# Side-chain changes in a minibinder against a DUF3127 protein

The binder covers a surface of β-strands and an adjoining loop on a DUF3127 domain-containing protein from a Flavobacteriales bacterium. Aromatic and aliphatic side chains lie there among arginines, and the loop carries an aspartate and a serine.

Target sequence: MEISGKITKIFDLKAFDSGFQLREFVVTTNEQYPQPLSMRFVNERCNILESFSEGDDVTAYCDIRGREYNGRYFVNLQAWKMEKLSQEQPTDDLLADEIPPQSNDVLLEESQEEDDLPF

Starting binder, a helical protein of 88 residues: SKIERRIALRLARRLLRKLNELEESYEQPNEALAKIVESFIREARRYGLYRLARRFRRVLNQAKGYDFDVAIDVFKALVKTVIKELSQ

Here is the predicted structure of the unmutated complex.
Amino acid sequence: MEISGKITKIFDLKAFDSGFQLREFVVTTNEQYPQPLSMRFVNERCNILESFSEGDDVTAYCDIRGREYNGRYFVNLQAWKMEKLSQEQPTDDLLADEIPPQSNDVLLEESQEEDDLPF
Amino acid sequence: SKIERRIALRLARRLLRKLNELEESYEQPNEALAKIVESFIREARRYGLYRLARRFRRVLNQAKGYDFDVAIDVFKALVKTVIKELSQ
Repeated sequence: MEISGKITKIFDLKAFDSGFQLREFVVTTNEQYPQPLSMRFVNERCNILESFSEGDDVTAYCDIRGREYNGRYFVNLQAWKMEKLSQEQPTDDLLADEIPPQSNDVLLEESQEEDDLPF
Repeated sequence: SKIERRIALRLARRLLRKLNELEESYEQPNEALAKIVESFIREARRYGLYRLARRFRRVLNQAKGYDFDVAIDVFKALVKTVIKELSQ
């Protein structure tokens, strides 16, 4: 799933004694009713956030994970890729919902990259 | 010792199997996860594997407050690392 918006928060790296690493961040969708969506990178992918700052316009590529507990349902977004969106048009005011169309958010073609997106 | 290494390896492999089963179940994830890990810690202590038990206790404390998807990945990584160390 692709989610576009502005990075409004980047949390510190959390390194567990197991060797597992986690870094949380928030992408706030860019539309009439902004939605702050919590996301995370894990392990080596935590380094991706080193190329980004709060305030950047981005497209985050996430796996959606769901859990059920005592009849309550929870959703988590685990990012595996992120790209800067700084050269696109301003937010389209016609989309009250930030979920992009099925056609995938134009797939950013920043092949000249300055900040490599390591994978 | 070889005996302790064999016991630790057996306990770790059993824990990994239980974690994989729990991940697939989607039921009571954080409470069930904590119970499984605490059972492992208790068994490790019964066999005198105090460093192993302490290592898992520390990680259990670190994982408090995180959702199941983080916690399960943290413990799967720990168990797999321990199995690798014991298999060398």

All structures here are computer models of the complex, and every binding outcome is a prediction drawn from them, not a measurement. Each step changes the binder and compares it with the baseline, the best design up to that point.

## 1. Y66K

Y66K makes computed binding go down. In the baseline, this loop tyrosine lies against the target's F16 and L22, whereas the variant cannot be placed reliably. Lysine probably covers that hydrophobic patch less well than a broad aromatic ring. The tyrosine stays.

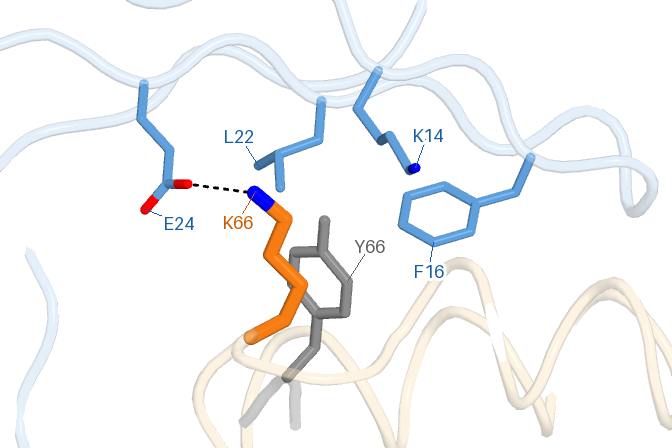
Y66K near target K14, F16, L22 and E24, with the old side chain gray, the new one orange and target residues blue. In every panel, a dashed line is a polar contact in that particular model; the text goes by what most predictions agree on, which may be fewer bonds.

## 2. E23D, D69T and V74Q

With E23D, D69T and V74Q, predicted affinity falls, and the baseline stands. In helix 4, binder D69 forms a salt bridge with target R67 and a hydrogen bond with N76, while binder V74 rests on target F16 and F20. Binder E23, in helix 1, only grazes target R67. The variant's position is uncertain, but removing the charge at 69 or putting a polar amide against the phenylalanines could each be costly.

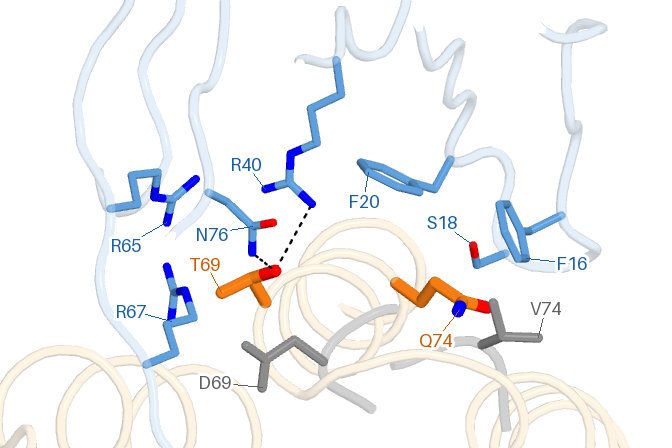
D69T and V74Q with target F16, F20, R67 and N76.

## 3. R58V and D73G

The pair R58V and D73G outperforms the baseline in silico and is carried forward. It gives up the salt bridges from binder R58, in helix 3, to target D17 and from binder D73 to target R65. Contact between position 73 and target F20 dwindles, and binder D69 loses its packing on target R67 and its hydrogen bond to N76. These losses do not explain the gain, though they suggest that those salt bridges are dispensable.

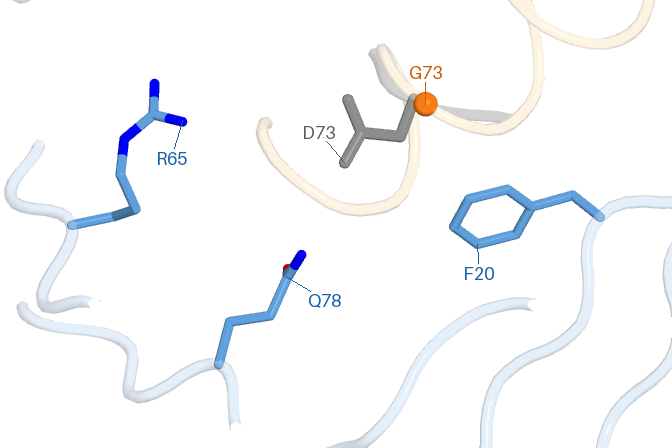
D73G with target F20, R65 and Q78.

## 4. R55F

R55F underperforms in silico and is set aside. The arginine, in helix 3, has no lasting contact with the target, and the variant yields no trustworthy arrangement, so the contacts leave the decline unexplained.

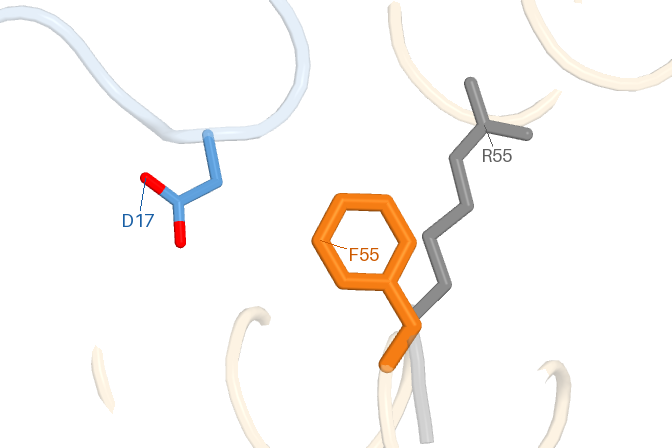
R55F beside target D17.

## 5. Y26D, R55F and L78A

Predicted affinity rises with Y26D, R55F and L78A, and all three enter the baseline. The binder shifts, its F55 now lies against target D17, and its V70 leaves target F16. Binder loop position 26 gives up a faint contact with target residues 66–68, while A78, in helix 4, still meets target S18. Since R55F alone was unfavorable, its effect appears to depend on context. The smaller side chain at 78 may let the binder settle differently against the loop.

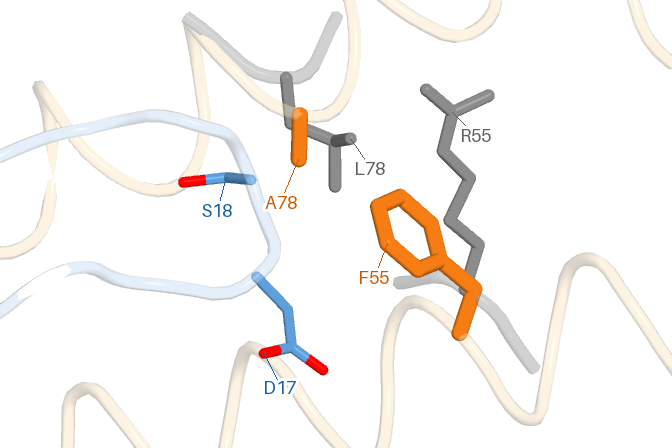
L78A and R55F with target D17 and S18.

## 6. F68Y

F68Y leaves computed binding about level and is not adopted. The phenylalanine in helix 4 lies against target R67, which the tyrosine only brushes. The added hydroxyl brings no evident benefit.

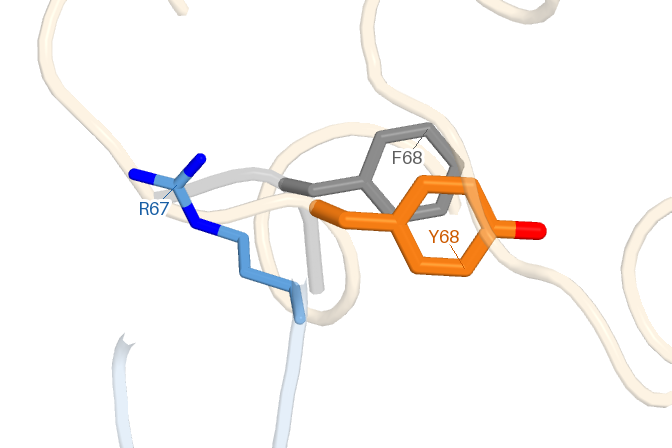
F68Y beside target R67.

## 7. P29S and A78L

Computed binding goes down sharply with P29S and A78L, so neither is kept. Binder loop position 29 loses its contact with target Y69, and the restored leucine still touches target S18. The binder moves, bringing its V70 back to target F16 and its D67 into a hydrogen bond with target N76. This partial reversal of step 5 fits a preference for a small residue at 78, although the lost proline may also contribute.

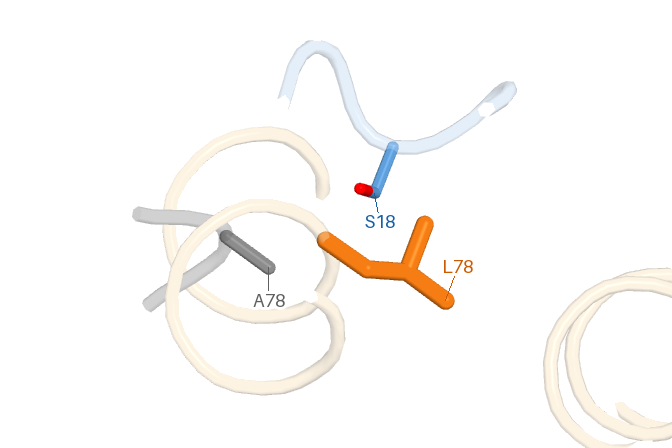
A78L beside target S18.

## 8. Q62L and Y66H

Together, Q62L and Y66H underperform by a wide margin in silico and are discarded. Binder Q62, in helix 3, lies against target F16 and D17 and hydrogen-bonds to both the backbone and side chain of D17. Leucine cannot make those bonds, and histidine offers target F16 and L22 a smaller, more polar ring than tyrosine. Either could explain why no dependable complex emerges.

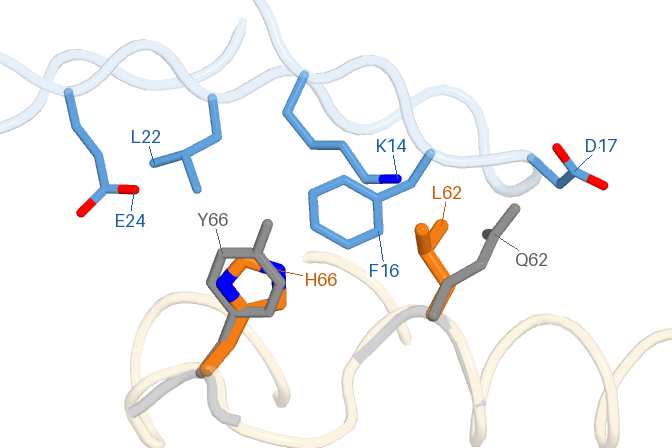
Y66H and Q62L, laid onto the earlier pose, with target F16, D17 and L22.

## 9. A77L

With A77L, predicted affinity holds roughly steady, and the alanine remains. In this helix 4 position, alanine touches target S18, while leucine reaches G19 and F20 instead. There seems to be room for the longer side chain, but little reward.

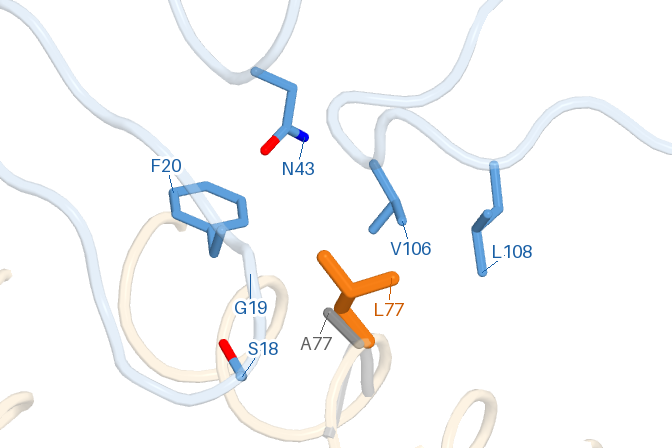
A77L with target S18, G19 and F20, the old binder laid onto the new pose.

## 10. Q28G, F55L and D67P

Q28G, F55L and D67P send predicted affinity steeply down, leaving the baseline in place. Binder Q28 has only a marginal contact with target R67, but binder F55 rests on target D17 and binder D67 pairs with target R40. Proline removes that charge and constrains the loop before helix 4, making it a plausible cause. With several changes and no reliable placement, this remains an inference.

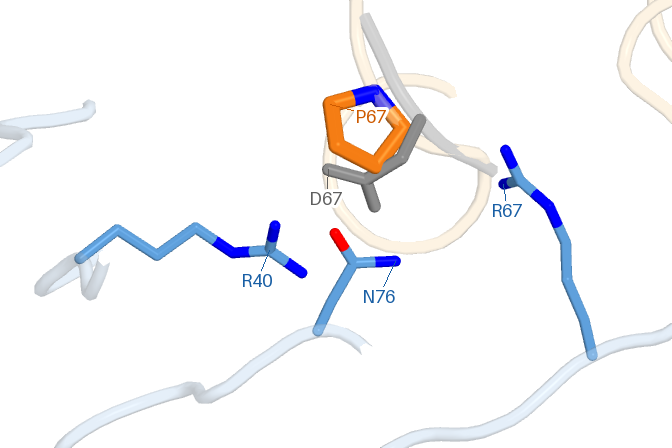
D67P, laid onto the earlier pose, with target R40, R67 and N76.

## 11. Q62Y and A78L

The variant with Q62Y and A78L greatly underperforms in silico and is dropped. Its position on the target is unresolved. Tyrosine is unlikely to reproduce the glutamine's hydrogen bonds to target D17, and leucine again adds bulk beside target S18. Both positions have featured in earlier large declines, so neither can be singled out.

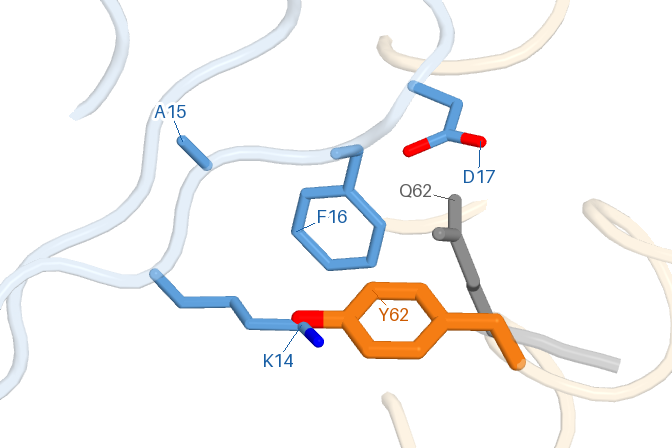
Q62Y, laid onto the earlier pose, with target F16 and D17.

## 12. Q28M, D69E and A77V

Computed binding goes down with Q28M, D69E and A77V, and none is retained. Binder D69 by now pairs with target R65, whereas the longer glutamate pairs with target R67. Binder M28 reaches target Y69, and binder V77 trades target S18 for G19 and F20. The binder also shifts, and its E23 and S25 gain backbone hydrogen bonds with target R67. These additions evidently do not compensate, perhaps because the R65 pairing matters more.

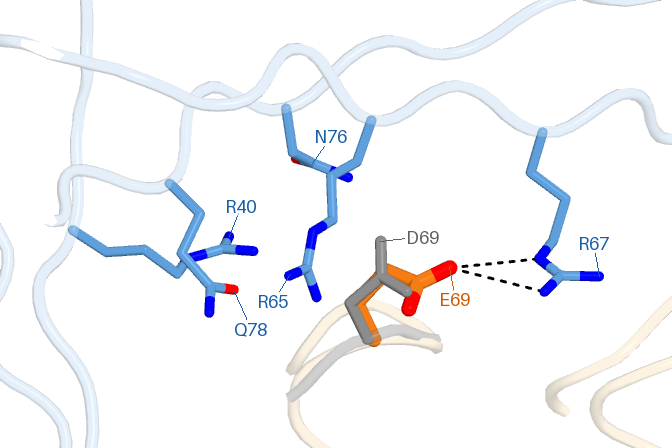
D69E with target R40, R65, R67 and N76.

## 13. V70I

Predicted affinity rises with V70I, which joins the baseline. The valine in helix 4 lies against target L22 and R40, and isoleucine keeps these contacts while extending to F20. Binder T81 also gains a hydrogen bond to the backbone of target S18. Here the gain belongs to a single change, probably because the extra carbon fills the hydrophobic patch more completely.

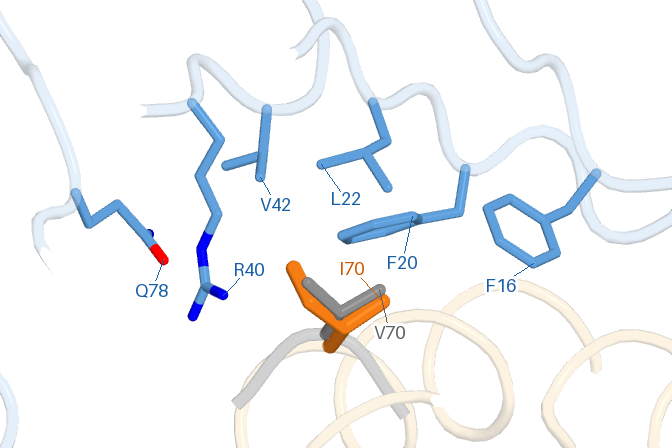
V70I with target F16, F20, L22 and R40.

## 14. P29S, R45E, F75M and E85A

The combination of P29S, R45E, F75M and E85A outperforms the baseline in silico and replaces it. These positions, in a loop and helices 2 and 4, have no persistent target contact before or after. The binder shifts and its Q28 settles against target R67, suggesting an indirect effect that cannot be assigned to any one change. Unlike in step 7, the proline has no contact left to lose.

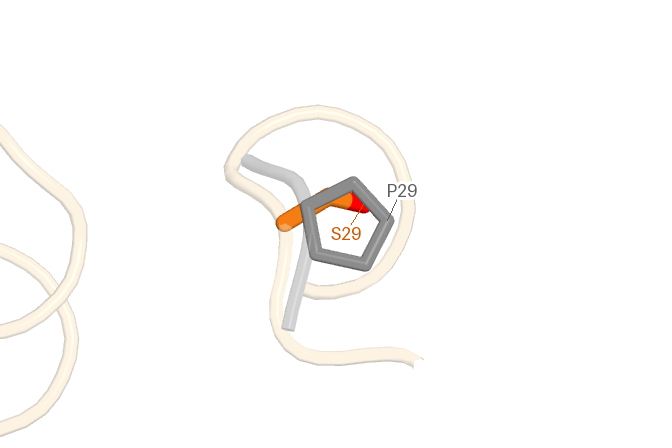
P29S, the old binder laid onto the new pose, with no target residue close enough to draw.

## 15. R13K

R13K makes no appreciable difference to computed binding, and the arginine is kept. Although the binder's placement changes, neither side chain at this helix 1 position engages the target consistently.

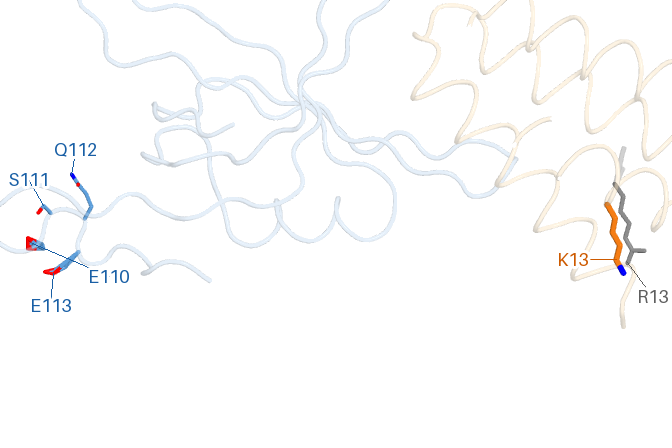
R13K with target E110, S111, Q112 and E113.

## 16. R51I, G73F, A85Y and L86Y

Predicted affinity falls heavily with R51I, G73F, A85Y and L86Y, so the baseline is unchanged. Binder R51 skims P118 and F119 at the target's C-terminus, binder L86 lies against F119, and binder A85 has no regular partner. Binder G73 just reaches target F20, where a phenylalanine might crowd the interface. The variant has no credible placement, so the cause stays open.

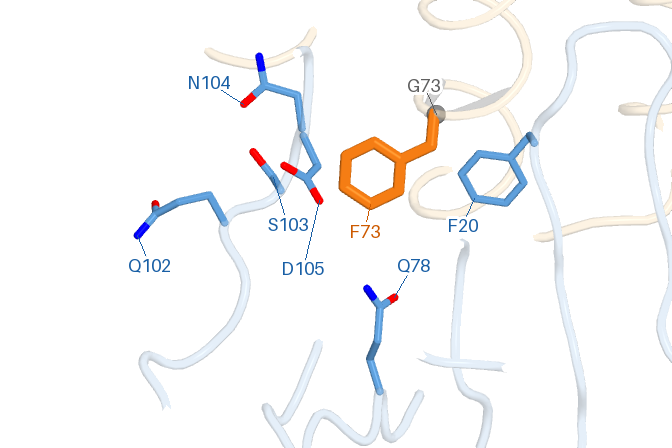
G73F, laid onto the earlier pose, with target F20 and Q78.

## 17. R13Q

Under R13Q, predicted affinity is much the same, and the change is not kept. The binder again shifts without any stable target contact from position 13, so the positive charge there seems unimportant.

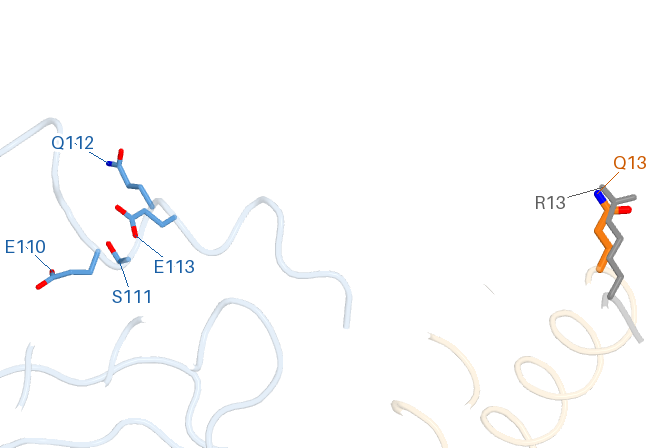
R13Q with target E110, S111, Q112 and E113.

## The resulting design

The best design is that of step 14, which far outperforms the starting binder in silico and has a confidently modeled interface. It carries Y26D, P29S, R45E, R55F, R58V, V70I, D73G, F75M, L78A and E85A.

Final sequence: SKIERRIALRLARRLLRKLNELEESDEQSNEALAKIVESFIREAERYGLYRLARFFRVVLNQAKGYDFDIAIGVMKAAVKTVIKALSQ

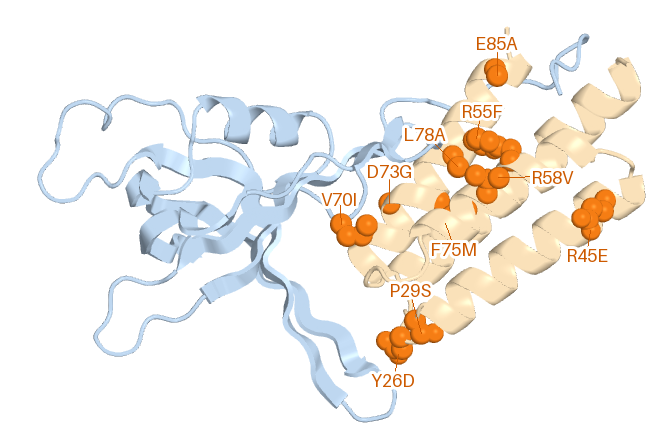
The whole final complex, with the target pale blue, the binder pale orange and side chains that differ from the start as orange spheres.

## What the predictions favor

The predictions favor nonpolar cover for target F16, F20 and L22, supplied by binder Y66, I70 and V74. Single changes support tyrosine over lysine at 66 and isoleucine over valine at 70.

Evidence elsewhere comes mostly from combined changes and modeled contacts. Target D17 is best met by a hydrogen-bonding glutamine at binder position 62, with F55 alongside. Target S18 takes a small residue at 78 and a hydrogen bond from binder T81. Aspartates at binder positions 67 and 69 suit the target's arginines, the first pairing with R40 and the second with R65 and R67. At the edges, binder Q28 and F68 meet target R67, binder E31 meets target Y69, and binder L52, V82 and L86 cover target F119.

The models argue against charged or polar replacements over the hydrophobic patch, loss of binder Q62 or either aspartate, and bulky residues at binder positions 73 and 78.